# Mutating a nanobody against an eL8/eL30/eS12/Gadd45 domain protein

The target was a ribosomal protein eL8/eL30/eS12/Gadd45 domain-containing protein from Lactobacillaceae, modeled with this sequence: MTPEQQLLNLLGLAQRAGQLVTGEPMVLAAIKAGNIRFLWVANDMGASSKKKLTDKASFYHVPVSTAFNVAELSQATGRQRSALGVSNAGFAKKMQTLLDKMK

The starting binder was a 125-residue nanobody: DVQLVESGGGLVQAGGSLRLSCAASGFTVYDSPMYWGRQAPGKGREWVSGIKRGSSLKAYASSVKGRFTISRDNAKNTLYLQMNNLKPEDTALYYCAKARTILRNGIIRLEYDYWGQGTQVTVSS

A model of the two together, with the target as the first chain:
Amino acid sequence: MTPEQQLLNLLGLAQRAGQLVTGEPMVLAAIKAGNIRFLWVANDMGASSKKKLTDKASFYHVPVSTAFNVAELSQATGRQRSALGVSNAGFAKKMQTLLDKMK
Amino acid sequence: DVQLVESGGGLVQAGGSLRLSCAASGFTVYDSPMYWGRQAPGKGREWVSGIKRGSSLKAYASSVKGRFTISRDNAKNTLYLQMNNLKPEDTALYYCAKARTILRNGIIRLEYDYWGQGTQVTVSS
Repeated sequence: MTPEQQLLNLLGLAQRAGQLVTGEPMVLAAIKAGNIRFLWVANDMGASSKKKLTDKASFYHVPVSTAFNVAELSQATGRQRSALGVSNAGFAKKMQTLLDKMK
Repeated sequence: DVQLVESGGGLVQAGGSLRLSCAASGFTVYDSPMYWGRQAPGKGREWVSGIKRGSSLKAYASSVKGRFTISRDNAKNTLYLQMNNLKPEDTALYYCAKARTILRNGIIRLEYDYWGQGTQVTVSS
């Protein structure tokens, strides 16, 4: 199983475990509150929203990946998603480890 | 040459106040995201407060919200941290940092590219 597929499976697990925050206003608020450990932003998201989310996350020390598009994030979580805030440190750490393996 | 020199630390009783300064040279403080961090004995480095480039947008770690205020004086090219209602758990080496956003291994992260040697803050009971 490729690191990409393992990441998508892990996103599904995180969704079922209630460890994802979704929706741009909710994600932005959760970043500010310190409740997000890792952020997924779809690479085909509108440029202004992608920049807003990425800049906010970086300012609050939240790492960001754009490795997947909207279709991939939506299929992995079972709902239409363009941004996913990971609230659990364990999931966030494992996702970053798998991203390192893709390189 | 980028340099950051912290000052204003010292020994203070709980409930007291200190103002830290970070004199910057080699770049303009207004044009960079700037942060205060701290390292307490037996702990890793912890970010404390940040101020976004080109604006007055400020952020604080939950442990210091309402007690600490970050600011800068662009004419003096200096970053400040006003610390009020100090607690023993605020005891740490405090350092300022210049940051940039980098892309590494497909992950966009904040990285400190320069920081000072720090100024010690000790809060006694």

The site included a target helix bearing Phe59 and Tyr60, the following loop with His61, Pro63 and Val64, and a patch formed by strand residue Phe38 and helical residues Gln96, Leu99 and Asp100. The nanobody's CDR1, CDR2 and framework Trp47 gathered around target residues 59 to 61, while CDR3 followed the loop onto the patch. Numbering is sequential along each chain and follows no antibody scheme.

All structures and binding changes were computed, and none was measured in the lab. Each variant was built on, and compared with, the best design so far, called the reference.

1. The mutation modeled here was L57E, in CDR2, and it appeared to enhance binding greatly. Leucine had only rested against target Phe59. Glutamate kept that contact and added a salt bridge to target Lys56 and a hydrogen bond to Tyr60. These probably outweighed a new approach of binder Lys52 to the like-charged Lys56. The variant became the reference.

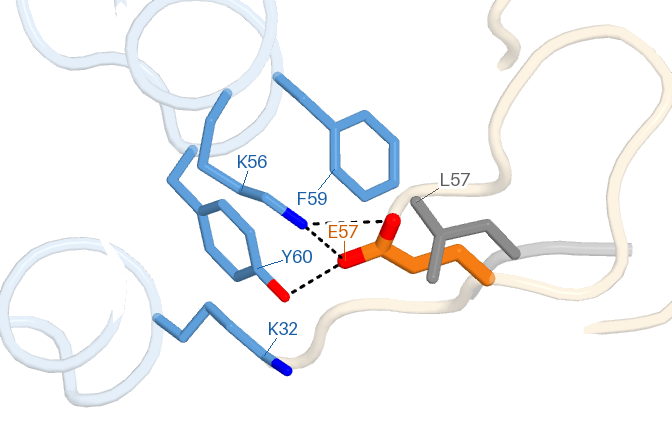
L57E with target Lys32, Lys56, Phe59 and Tyr60, showing the old side chain in gray, the new in orange and target residues in blue. These views use one predicted model apiece and draw its polar contacts as dashes; the text counts only contacts that most of the models share.

2. Y112F, in CDR3, pushed predicted binding neither up nor down. Removing the hydroxyl ended a hydrogen bond to target His61, and binder Tyr35 lost its contacts with His61 and the Phe59 backbone. New packing of binder Trp47 and Glu57 against target Tyr60 may have compensated. Tyr112 stayed.

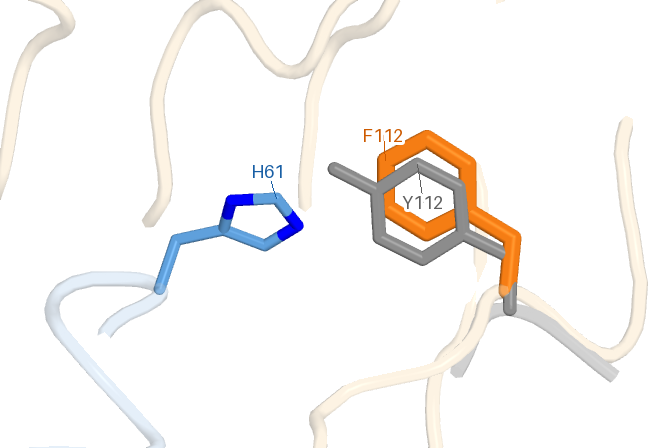
Y112F beside target His61.

3. Carrying K52N, in CDR2, the modeled complex appeared more stable than the reference. Both side chains lay against target Phe59, but lysine also held a positive charge near target Lys56. Neutral asparagine presumably relieved that repulsion without giving up the packing. The mutation was carried forward with L57E.

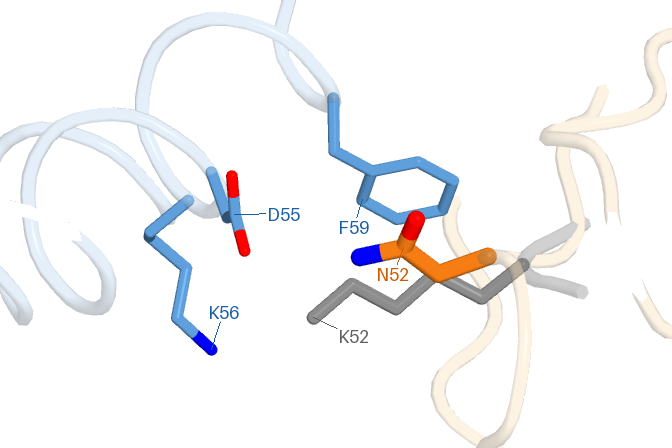
K52N with target Asp55, Lys56 and Phe59.

4. With R109L, in CDR3, predicted target engagement was comparable to the reference. Leucine preserved the contact with target Pro63 but could not replace arginine's hydrogen bond to Gln96, suggesting that this bond contributed little. Arg109 was retained.

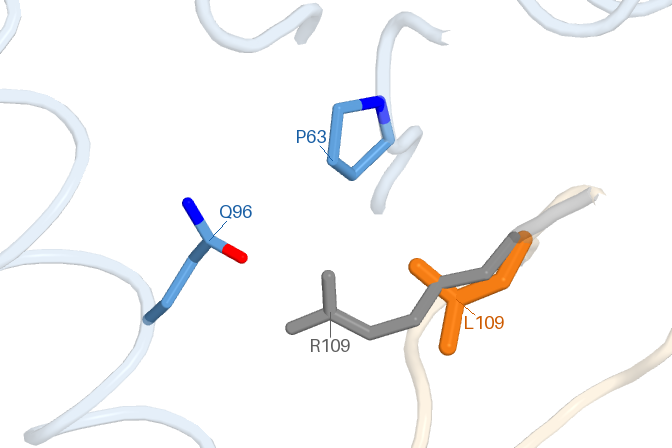
R109L with target Pro63 and Gln96.

5. The I107H mutation, in CDR3, severely compromised predicted affinity. Isoleucine had nestled among target Phe38, Pro63, Gln96 and Leu99, a largely nonpolar patch that probably suited a polar imidazole ring poorly. The variant could not be placed reliably on the target, so its contacts remained unknown, and it was dropped.

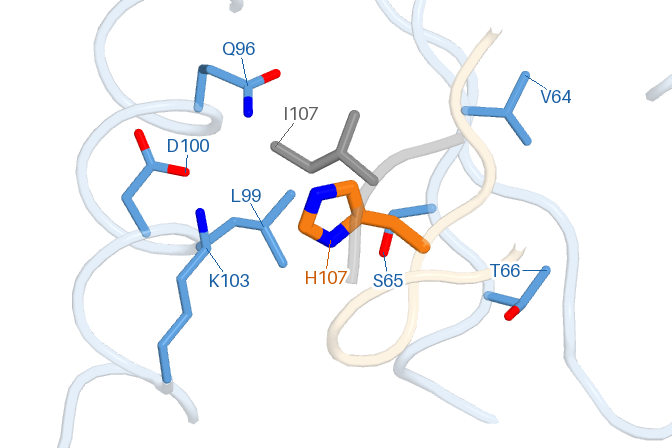
I107H with nearby target residues, including Val64, Gln96, Leu99 and Asp100.

6. The computed verdict on L110V, in CDR3, was greatly reduced binding. Leucine had leaned on target His61, whereas the shorter valine met Ser58 instead. Lost reach toward His61 may explain the decline, which came despite added packing by binder Glu57 and Tyr112. The reference kept Leu110.

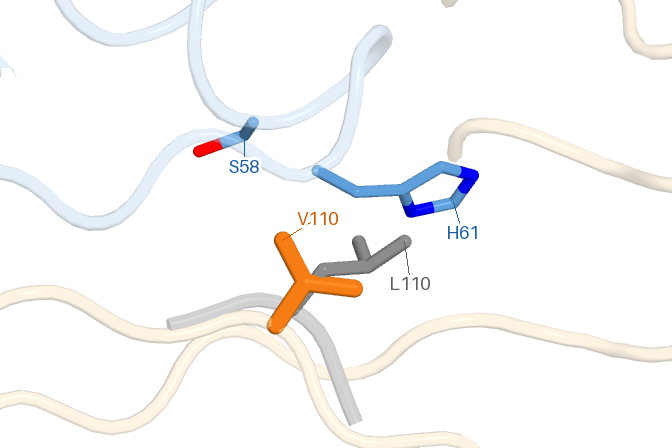
L110V with target Ser58 and His61.

7. Modeling G106L, in CDR3, appeared to leave binding unaffected. Glycine had only grazed target residues 64 to 66. Leucine reached target Leu99 and Met102, and a backbone hydrogen bond formed with Ser65. The contacts did not explain why these additions brought no gain, and Gly106 remained.

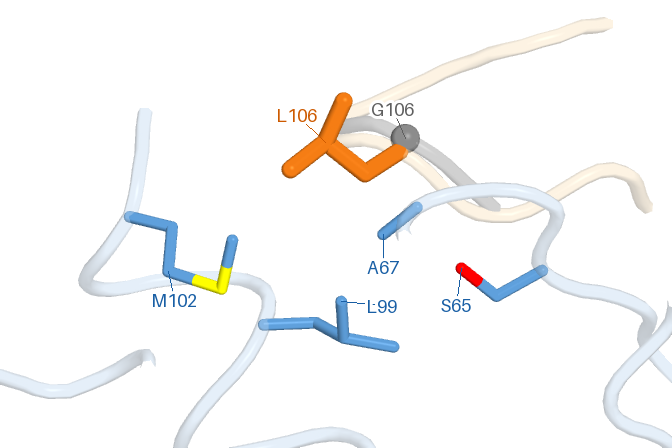
G106L with target Ser65, Ala67, Leu99 and Met102.

8. P33F, in CDR1, pushed predicted binding sharply upward. Proline had made no lasting contact, while phenylalanine lay across Asp55, Ser58 and Phe59 of the target helix, probably burying surface that had gone unused. Binder Arg53 also settled against target Asp55, although binder Trp47 left His61. P33F joined L57E/K52N in the reference.

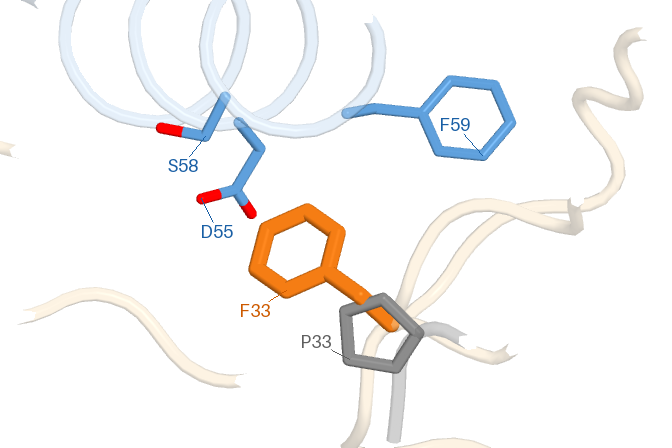
P33F with target Asp55, Ser58 and Phe59.

9. Carrying N105G, in CDR3, the modeled complex appeared about as stable as the reference. Asparagine had packed against target Asp100 and hydrogen-bonded to it, whereas glycine merely skimmed that helix. Either those contacts mattered little or new packing of binder Ile107 on target Pro63 offset their loss. Asn105 stayed.

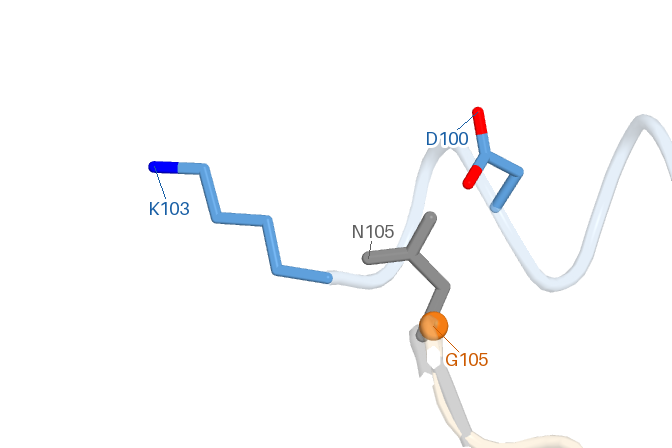
N105G with target Asp100 and Lys103.

10. With F33V, predicted target engagement fell far below the reference. Valine still touched target Phe59 but missed Asp55 and Ser58. Binder Tyr35 also lost its packing on Phe59, and binder Arg53 its packing on Asp55, suggesting that the large ring had both covered the helix and supported its neighbors. Phe33 was kept.

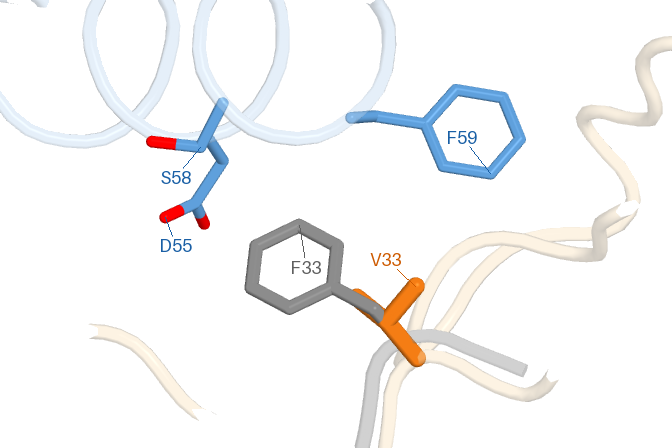
F33V with target Asp55, Ser58 and Phe59.

11. The Y35L mutation, in CDR1, compromised predicted affinity. Tyrosine had rested against target Phe59 and His61 and hydrogen-bonded to the Phe59 backbone. Leucine, shorter and lacking both ring and hydroxyl, made no consistent contact, which likely accounted for the decline. It was not adopted.

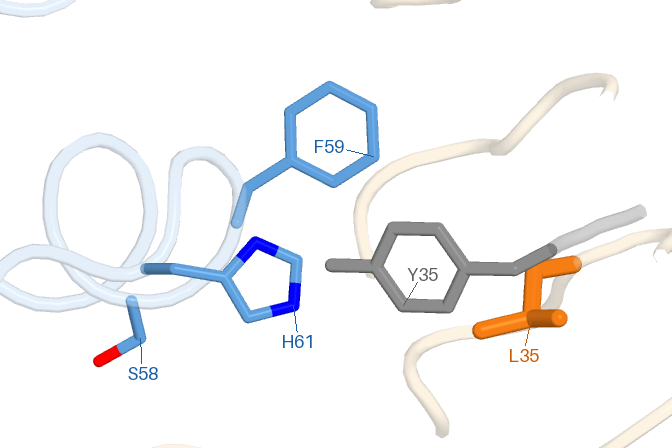
Y35L with target Ser58, Phe59 and His61.

12. The computed verdict on Y35I was reduced binding. Isoleucine likewise lost tyrosine's contacts with target Phe59 and His61, so hydrophobicity alone seemed insufficient. Because the Y112F variant had lost the Tyr35 hydrogen bond without penalty, the ring's reach may have mattered more than its hydroxyl. Tyr35 remained.

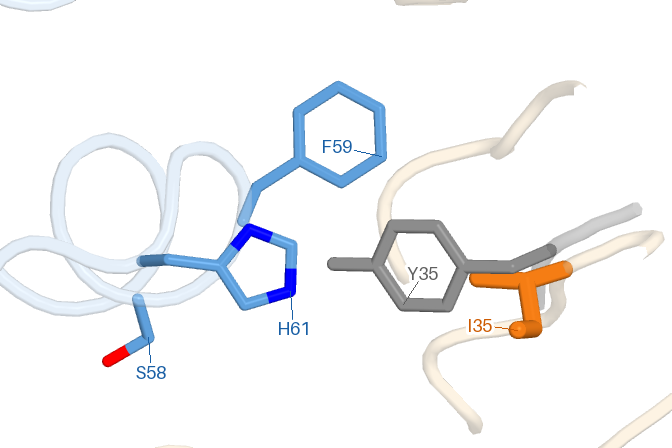
Y35I with target Ser58, Phe59 and His61.

13. When L110H was modeled, it appeared to impair binding. Leucine in this reference touched both target Ser58 and His61, and so did histidine, so the contacts did not explain the difference. The cost of burying a more polar side chain was one possibility. The reference was unchanged.

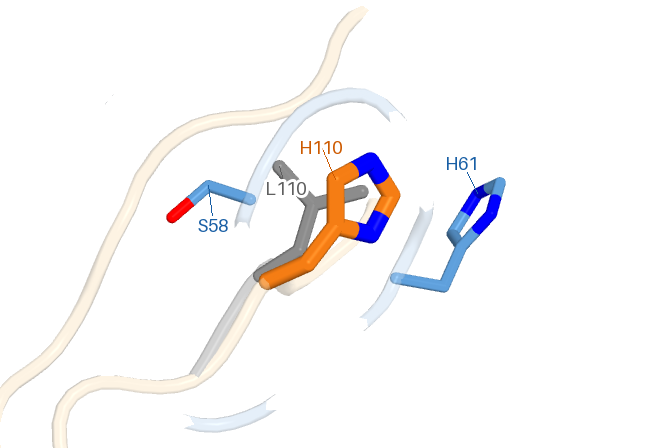
L110H with target Ser58 and His61.

14. L110I left predicted binding essentially where it was. Isoleucine matched leucine in size and nonpolar character and kept the contacts with target Ser58 and His61. Since it branches at the beta carbon as valine does, valine's penalty more likely came from size than from branching. Leu110 stayed.

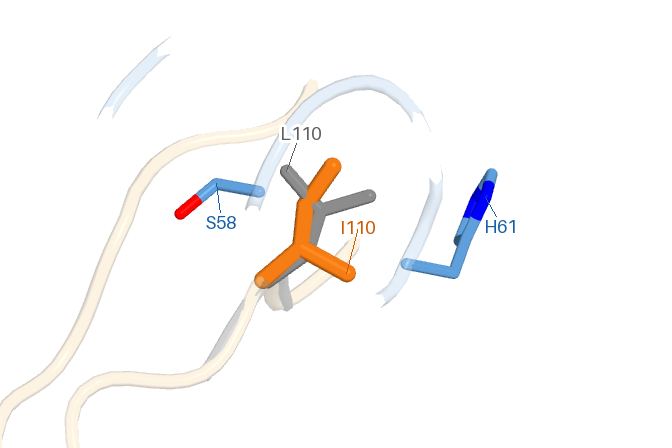
L110I with target Ser58 and His61.

15. Carrying F33I, the modeled complex appeared much less stable than the reference. Isoleucine held target Phe59 but lost Asp55 and Ser58, and packing by binder Arg53 and Asn105 lapsed too. As with valine, a compact branched side chain seemed unable to span what the flat ring had covered. Phe33 was retained.

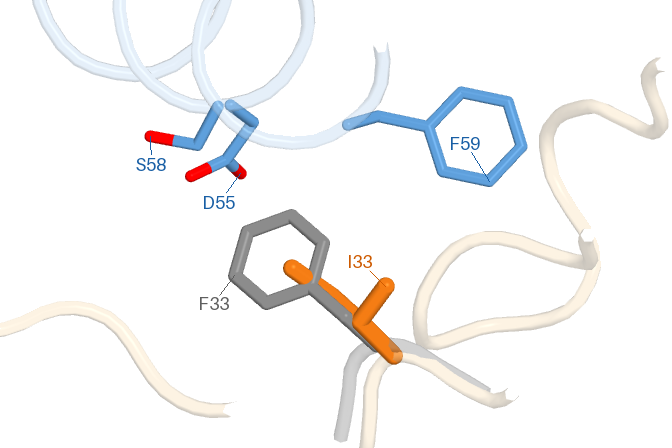
F33I with target Asp55, Ser58 and Phe59.

16. The predicted effect of L110Y on target engagement was a large reduction. Tyrosine kept target His61 but lost Ser58. Binder Tyr35 and Tyr112 each lost an interaction with His61, and binder Ala59 parted from target Tyr60, suggesting that the bulky ring disturbed the surrounding interface. The variant was set aside.

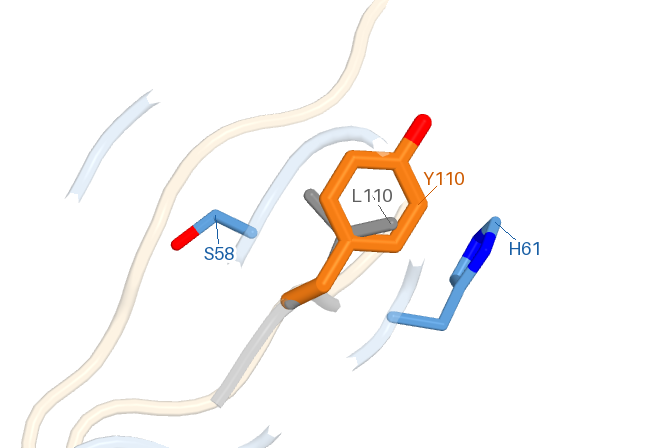
L110Y with target Ser58 and His61.

17. The E57D mutation spared predicted affinity. The shorter aspartate gave up glutamate's packing and hydrogen bond with target Tyr60, but kept the Lys56 salt bridge and the Phe59 contact. This pointed to negative charge as the main asset of the position. Glu57 remained in the reference.

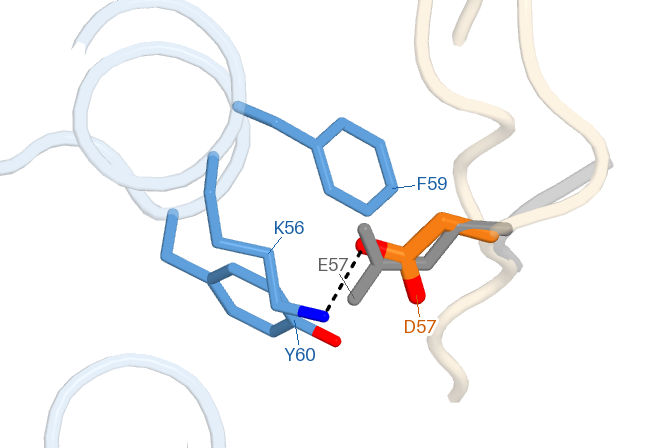
E57D with target Lys56, Phe59 and Tyr60.

18. The computed verdict on K58G, in CDR2, was essentially unchanged binding. Lysine and glycine alike only brushed target Phe59 and Tyr60, so the side chain apparently contributed little to the interface. Binder Lys58 was kept.

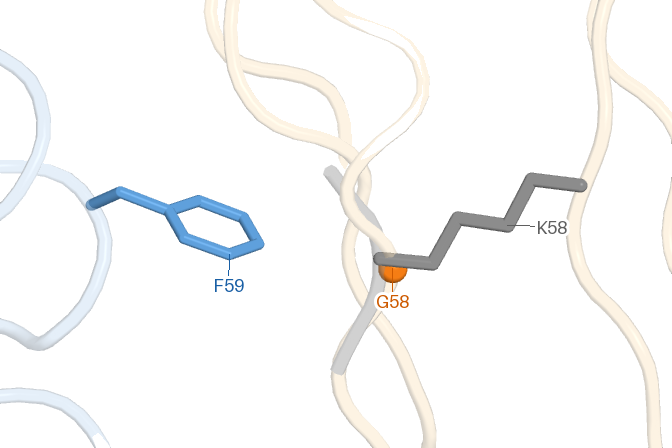
K58G beside target Phe59.

The best design overall was L57E/K52N/P33F, predicted to bind far better than the start: DVQLVESGGGLVQAGGSLRLSCAASGFTVYDSFMYWGRQAPGKGREWVSGINRGSSEKAYASSVKGRFTISRDNAKNTLYLQMNNLKPEDTALYYCAKARTILRNGIIRLEYDYWGQGTQVTVSS

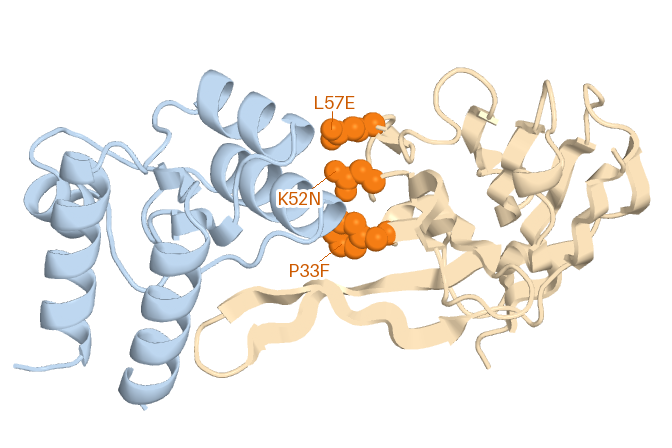
The final complex, with the target in pale blue, the binder in pale orange and the side chains changed by L57E/K52N/P33F as orange spheres.

The predictions favored a binder that surrounded target Phe59 and His61 while respecting the charge of nearby Lys56. In CDR1, that meant aromatic residues: Phe33 across the target helix and Tyr35 where the helix met the loop. In CDR2, it meant glutamate or aspartate at position 57 and neutral asparagine at 52. In CDR3, it meant Ile107 in the nonpolar patch and leucine or isoleucine at 110. Binder Ile108 also paired its backbone with target Val64, but was never varied.

Binder positions 58, 105, 106, 109 and 112 each tolerated the one mutation tried, so gaining or losing a contact did not by itself shift predicted binding. The choices the predictions disfavored were aliphatic residues at 33 or 35, a positive charge at 52, uncharged leucine at 57, histidine at 107, and a smaller, more polar or much bulkier side chain at 110.